Scientist: The target is a DUF4397 domain-containing protein from Clostridia: MFGNECCQQIVSILTDNGVVNFIISPNTYVVNEKRLRRGMNVAAFYDVNLPVPLIYPPQYQAVIITEKRPQENVMVDYFNNRLEAVNNSLKLNVGRGTDVVTPNGQRFTCNLRNRLLIVFYGATTRSIPPQTTPDKIIVMC

The starting minibinder is: GEVTNRILGIFPLPYEEDGYLVYEVAFADDDDYEEFTVRVPLSDIDDGLYSATVEFRGRRYTVYQRYRRRR

Folding the sequences together gives this model.
Amino acid sequence: MFGNECCQQIVSILTDNGVVNFIISPNTYVVNEKRLRRGMNVAAFYDVNLPVPLIYPPQYQAVIITEKRPQENVMVDYFNNRLEAVNNSLKLNVGRGTDVVTPNGQRFTCNLRNRLLIVFYGATTRSIPPQTTPDKIIVMC
Amino acid sequence: GEVTNRILGIFPLPYEEDGYLVYEVAFADDDDYEEFTVRVPLSDIDDGLYSATVEFRGRRYTVYQRYRRRR
Repeated sequence: MFGNECCQQIVSILTDNGVVNFIISPNTYVVNEKRLRRGMNVAAFYDVNLPVPLIYPPQYQAVIITEKRPQENVMVDYFNNRLEAVNNSLKLNVGRGTDVVTPNGQRFTCNLRNRLLIVFYGATTRSIPPQTTPDKIIVMC
Repeated sequence: GEVTNRILGIFPLPYEEDGYLVYEVAFADDDDYEEFTVRVPLSDIDDGLYSATVEFRGRRYTVYQRYRRRR
């Protein structure tokens, strides 16, 4: 991996299980171009299919990171042709008020099926899978 | 995978300085926060994992880092 190390940073996040480090690079999608700072509550996402080196504290390559409000839920996953996440963990009922955009904020008007989505939502049903009408969807195309 | 909670700090990637690999690590719990600058002689690093020991709140932790390898 040949890159400019000055273009990368390590963001240390305190979790319930200790400190976890994320490498932020030019390839990382930082939602809304927020400048990350100490004290910010975030959700950070990495690719589980990539090998993870034996490092302590744990260190991952950040794919996506977003500020997260206390009452907000954020999910990043592949959603199938029924708008269900992998392992049946969430199903989307997209509503008229759902803001659907690409990462640069432009309106996305094609179907959402079989795509990697960032989903911002509040309440879910108690069904299996849980269902939600999300507030916002970012389509990772 | 997903990790949620609070950012403790933002640090540069490990770098080389004066024959050492230098990197910063942060530790925290509910009450305390501490940053450590770790220096490991480059002569102690082979193509692989290296470690150092820090002490936070009276406990010793072994911190591990992978030396970045050009291929």

Colleague: Every structure and binding outcome here is computed rather than measured.

Scientist: Binder I10 lies against target Q9, V11, L36 and R37, while binder T62 grazes target Y56. Is predicted binding preserved, improved or reduced by I10D+T62D?

Colleague: Reduced, with no reliable pose. Burying a charge against V11 and L36 is probably costly, though T62D may contribute. The starting design remains the template, our best so far.

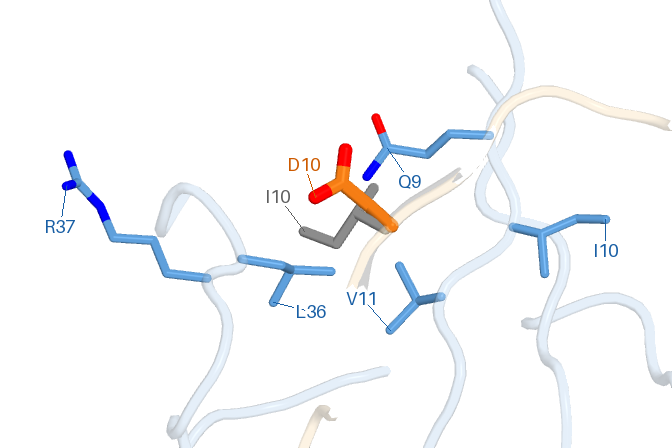
I10D near target Q9, I10, V11, L36 and R37, with the old side chain gray, the new one orange and target residues blue. These views use one predicted model apiece and draw its polar contacts as dashes; only those that persist from model to model count as bonds in the text.

Scientist: What happens with G9Y+L49Y? Binder G9 makes a backbone hydrogen bond with target S12, and binder L49 brushes target L54 and I55.

Colleague: Predicted binding weakens, and the placement becomes uncertain. A ring replacing glycine may crowd the paired strands, but both mutations are suspects.

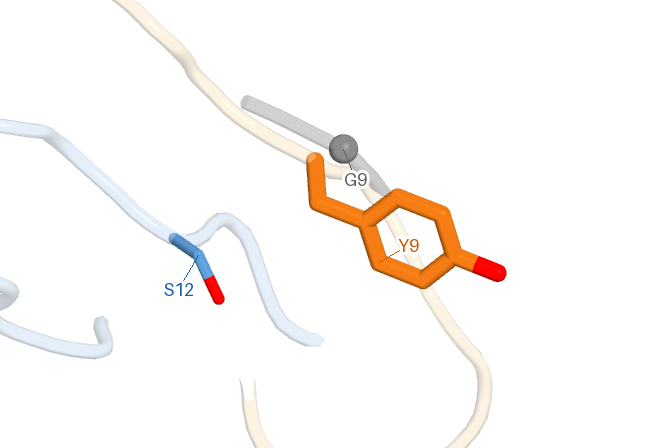
G9Y beside target S12.

Scientist: Binder V63 lightly touches target Y56 and P57. I claim V63H binds better than the template. Agree?

Colleague: Disagree; it is predicted to bind worse, without a dependable pose. A larger, polar side chain may suit those two rings poorly.

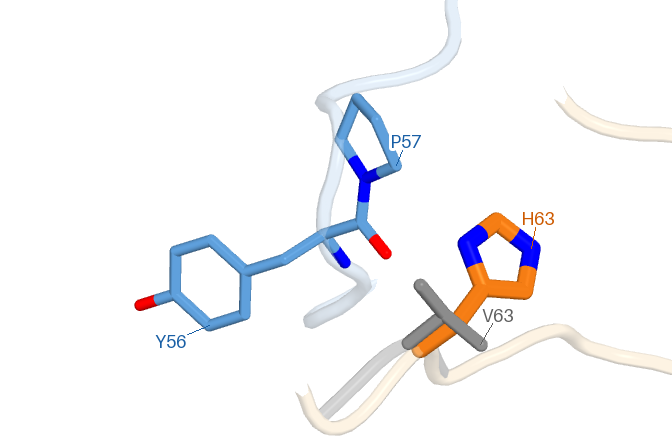
V63H beside target Y56 and P57.

Scientist: Back to binder G9, paired with target S12, and binder I10, by target V11 and L36. How does G9A+I10F compare with the template?

Colleague: It binds better in the prediction and becomes the template. A9 keeps the backbone bond. F10 meets target V11, L36, R37 and now R38, giving up Q9, while binder Y33 loses R38. The ring may cover this patch more fully, and alanine may steady the strand; their contributions can't be separated.

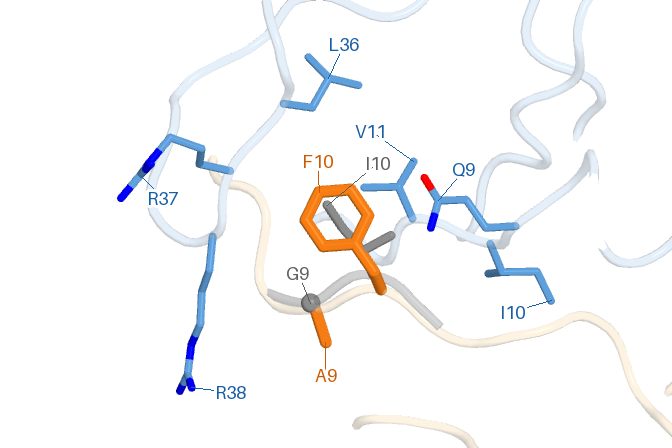
G9A+I10F with target Q9, I10, V11, L36, R37 and R38.

Scientist: Binder F27 rests on target Y56 and P57. Binder Y64 contacts target I55 and Y56, pairing backbones with the latter. Does F27N+Y64R preserve, improve or reduce binding?

Colleague: It reduces predicted binding, leaving no trustworthy pose. Swapping two aromatics for polar residues probably strips nonpolar cover from that target loop.

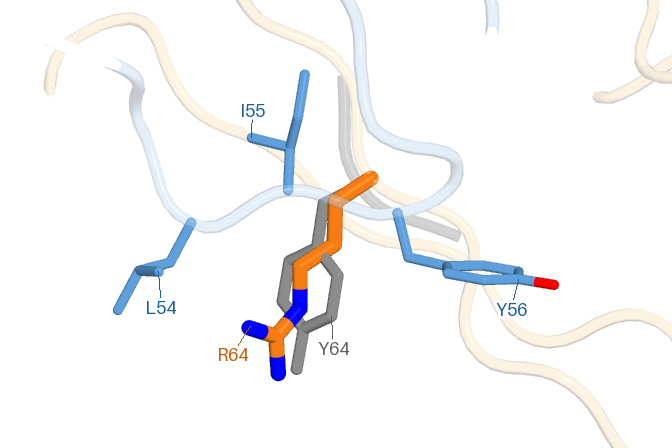
Y64R near target L54, I55 and Y56.

Scientist: Binder Q65 hydrogen-bonds to target Q59. What if we go with Q65H?

Colleague: Binding is expected to weaken. H65 still bonds to Q59, so the contacts don't explain the loss.

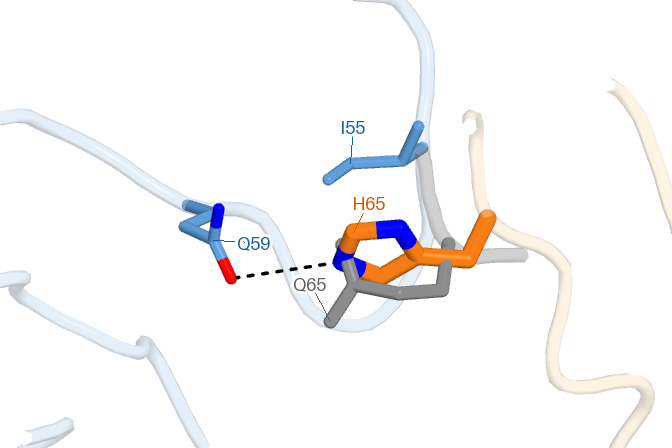
Q65H near target I55 and Q59.

Scientist: Binder F11 pairs backbones with target I10, which binder P12 just skims. My claim is that F11M+P12E beats the template.

Colleague: I disagree; the prediction is far worse, with no settled pose. Losing both an aromatic ring and a rigid proline could loosen the end of the binder's first strand.

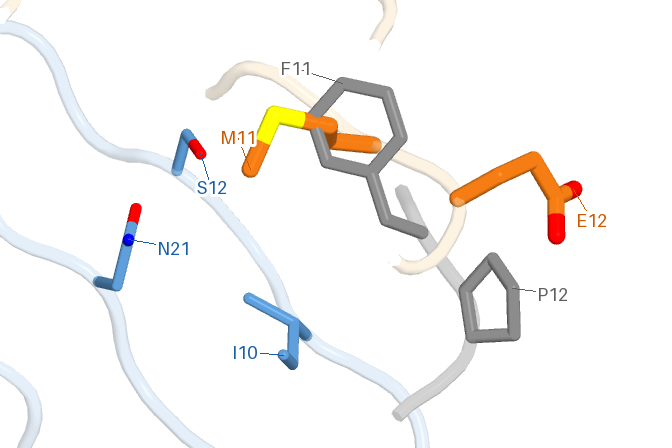
F11M+P12E near target I10, S12 and N21.

Scientist: Binder R6 shares a backbone bond with target L14 and leans on target G39; binder R69 grazes target F2. How does R6Y+R69L compare?

Colleague: It is predicted to bind far worse and cannot be placed reliably. Tyrosine might fit badly beside G39, but either mutation could be responsible.

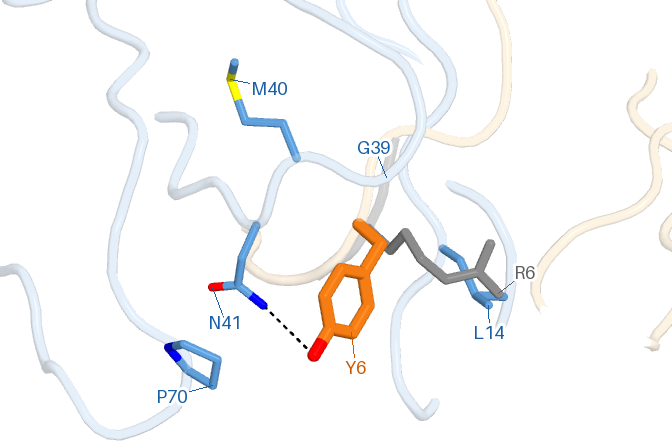
R6Y near target L14, G39, M40, N41 and P70.

Scientist: Binder F10 covers target V11, L36, R37 and R38. Is binding preserved, improved or reduced with F10D alone?

Colleague: Greatly reduced, by prediction, and no convincing pose emerges. Despite the two arginines, this patch apparently wants nonpolar bulk over a negative charge, which fits the earlier I10D+T62D result.

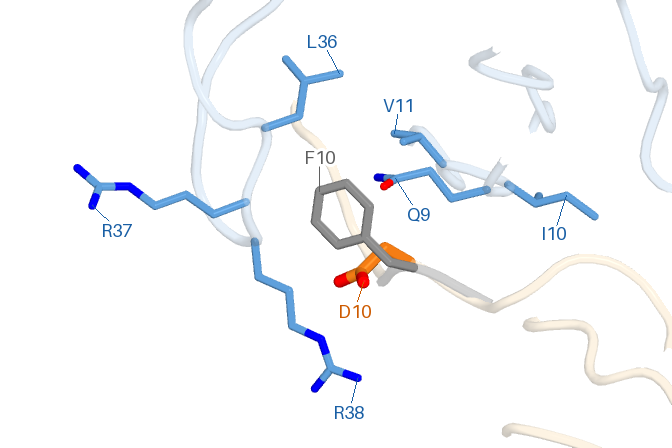
F10D with target Q9, I10, V11, L36, R37 and R38.

Scientist: Binder I7 nestles among target V11, L36, R37, R38 and V42, with backbone bonds to G39 and M40. Binder F27 sits on target Y56 and P57. What happens with I7F+F27Y?

Colleague: Predicted binding gets much weaker, and the pose is unresolved. I suspect phenylalanine overfills the space around I7, though the added hydroxyl at 27 could also matter.

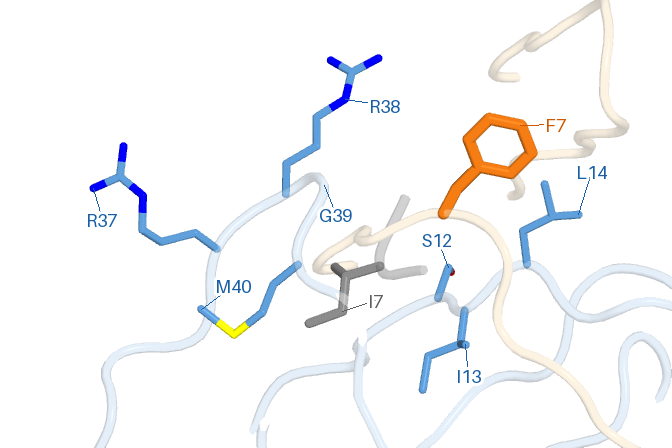
I7F, laid onto the earlier design's pose, near target S12, I13, L14, R37, R38, G39 and M40.

Scientist: Binder V3 contacts target V20 and F22 and pairs backbones with A44. Suppose I claim V3I is the better binder?

Colleague: I'd disagree; the prediction is about equal, so the template stays. I3 only brushes target T15, suggesting this end of the binder can shift at little cost.

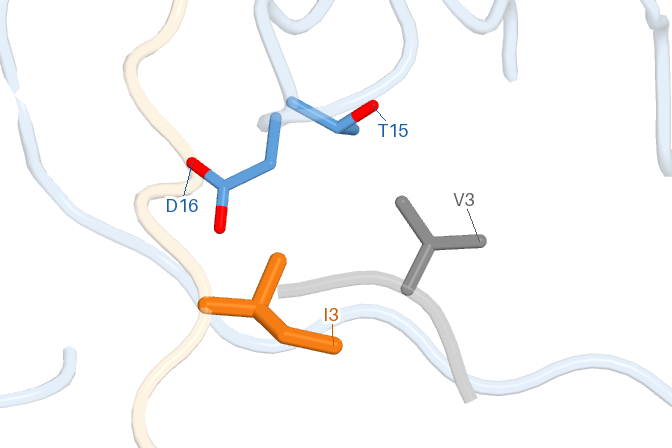
V3I near target T15 and D16, with the old binder laid onto the new pose.

Scientist: Binder L49 has only a glancing contact with target L54. How does L49Y alone compare?

Colleague: Its computed binding is comparable, and we keep the template. Y49 merely skims target P53 and L54. That points to G9Y as the likelier problem in G9Y+L49Y, although the template has changed since.

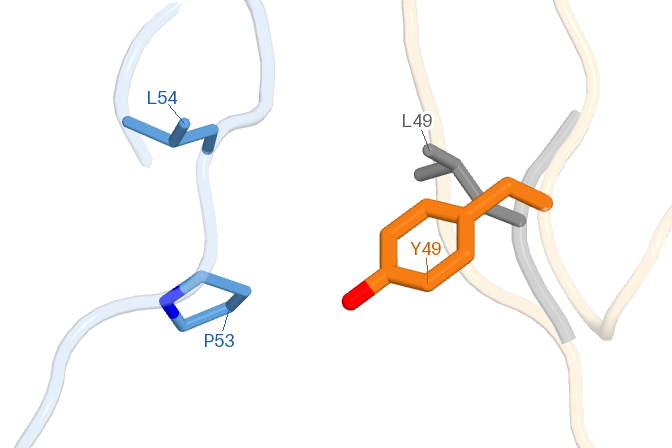
L49Y beside target P53 and L54.

Scientist: Binder E2 lies on target F45, and binder E24 has no lasting target contact. Does E2D+E24Q preserve, improve or reduce binding?

Colleague: It improves predicted binding greatly, giving a new template. D2 still meets F45, Q24 stays off the target, and binder V3 loses target V20. The contacts don't account for the gain, and neither mutation can be singled out.

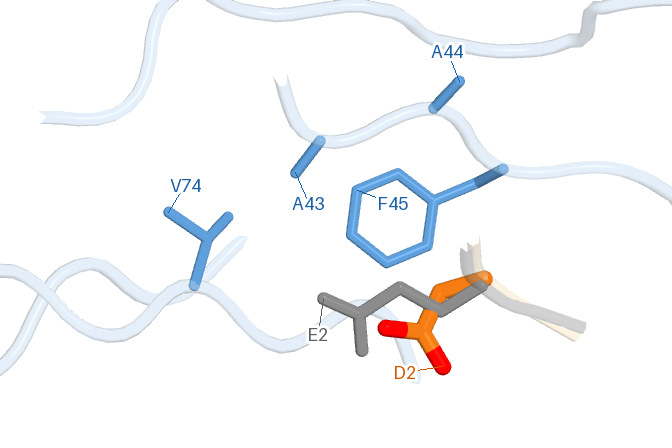
E2D near target A43, A44, F45 and V74.

Scientist: Binder Y64 now packs against target I55 and pairs backbones with Y56. What happens with Y64S?

Colleague: Predicted binding improves, and this becomes the template. S64 keeps the pairing and adds a hydrogen bond to the Y56 backbone. Binder Y61 gains contact with Y56, while binder F27 loses target P57. A small hydroxyl side chain probably reaches that backbone more easily than long tyrosine or arginine.

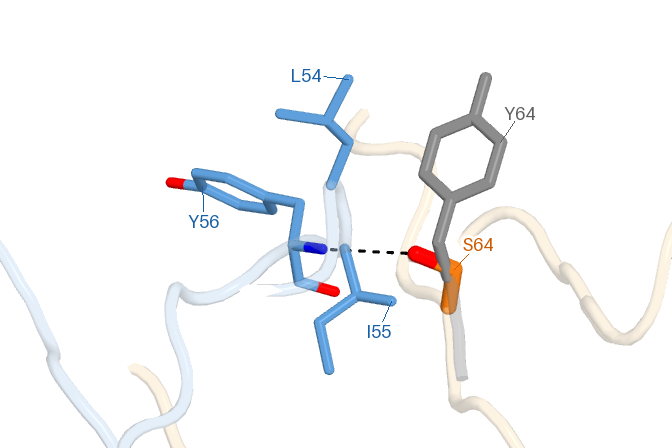
Y64S near target L54, I55 and Y56.

Scientist: In this template, binder D2 has no persistent contact. Binder L8 packs against target S12, L14 and V19, and its backbone bonds to S12 and R38. Agree that D2Q+L8R binds better?

Colleague: No, it is predicted to bind far worse. Q2 gains target F45 and a bond to the V74 backbone, and binder F10 picks up R38. But R8 keeps only the S12 backbone bond and L14 contact, binder L13 loses target I10 and I23, and binder Y33 loses R38. A charge on leucine's nonpolar patch is the likelier cause, though it isn't isolated.

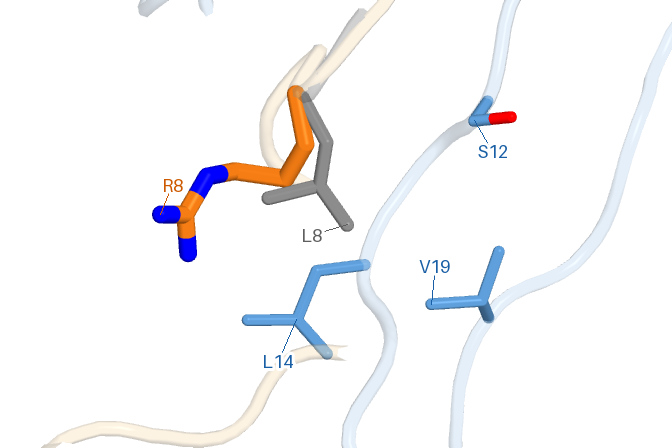
L8R with target S12, L14 and V19.

Scientist: Binder R6 still pairs with target L14 and touches G39. How does R6Q compare with the template?

Colleague: It is predicted to bind comparably, so the template stands. Q6 keeps both contacts, suggesting the positive charge is dispensable.

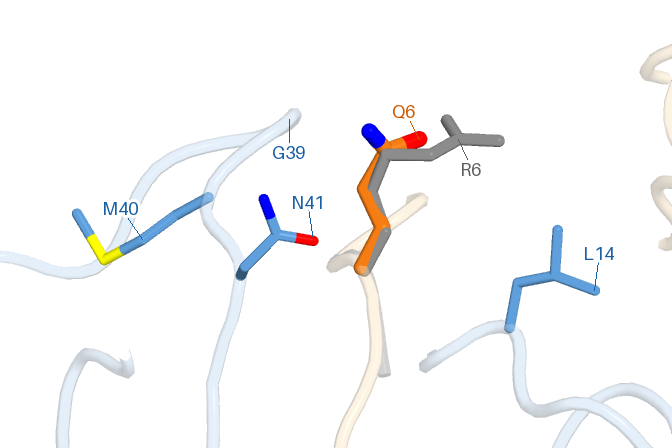
R6Q near target L14, G39, M40 and N41.

Scientist: Which design is best overall?

Colleague: The one carrying E2D+G9A+I10F+E24Q+Y64S, with a confidently modelled interface and far better predicted binding than the start: GDVTNRILAFFPLPYEEDGYLVYQVAFADDDDYEEFTVRVPLSDIDDGLYSATVEFRGRRYTVSQRYRRRR

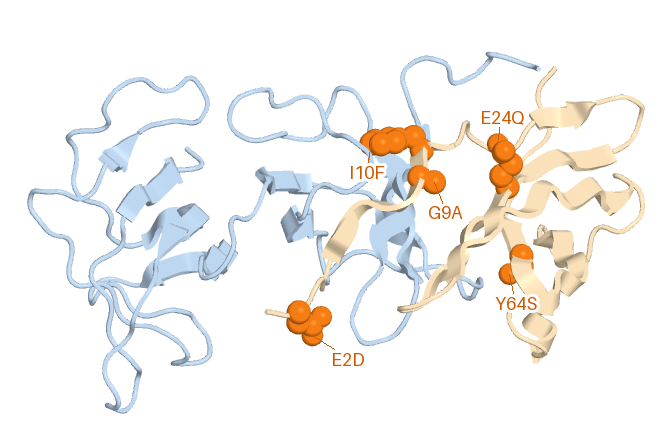
The final complex, target pale blue and binder pale orange, with side chains that differ from the start as orange spheres.

Scientist: So what does this target want from a binder?

Colleague: The predictions favor a strand, binder positions 5 to 11, whose backbone bonds to target I10, S12 and L14 on one side and G39, M40 and V42 on the other. It carries aliphatic I7 and L8, small A9, and nonpolar F10 over target V11, L36 and R37, followed by F11, P12 and L13. Position 6 accepts arginine or glutamine.

At the second patch, they favor binder F27, Y61 and V63 against target Y56 and P57, a small hydrogen-bonding S64, and Q65 facing target Q59. D2 and Q24 are favored together, for unclear reasons.

They argue against aspartate at 10 and histidine at 63 or 65. Less certainly, because those mutations came in pairs, they disfavor a charge at 8, large rings at 6, 7 or 9, and replacing F11, P12 or F27.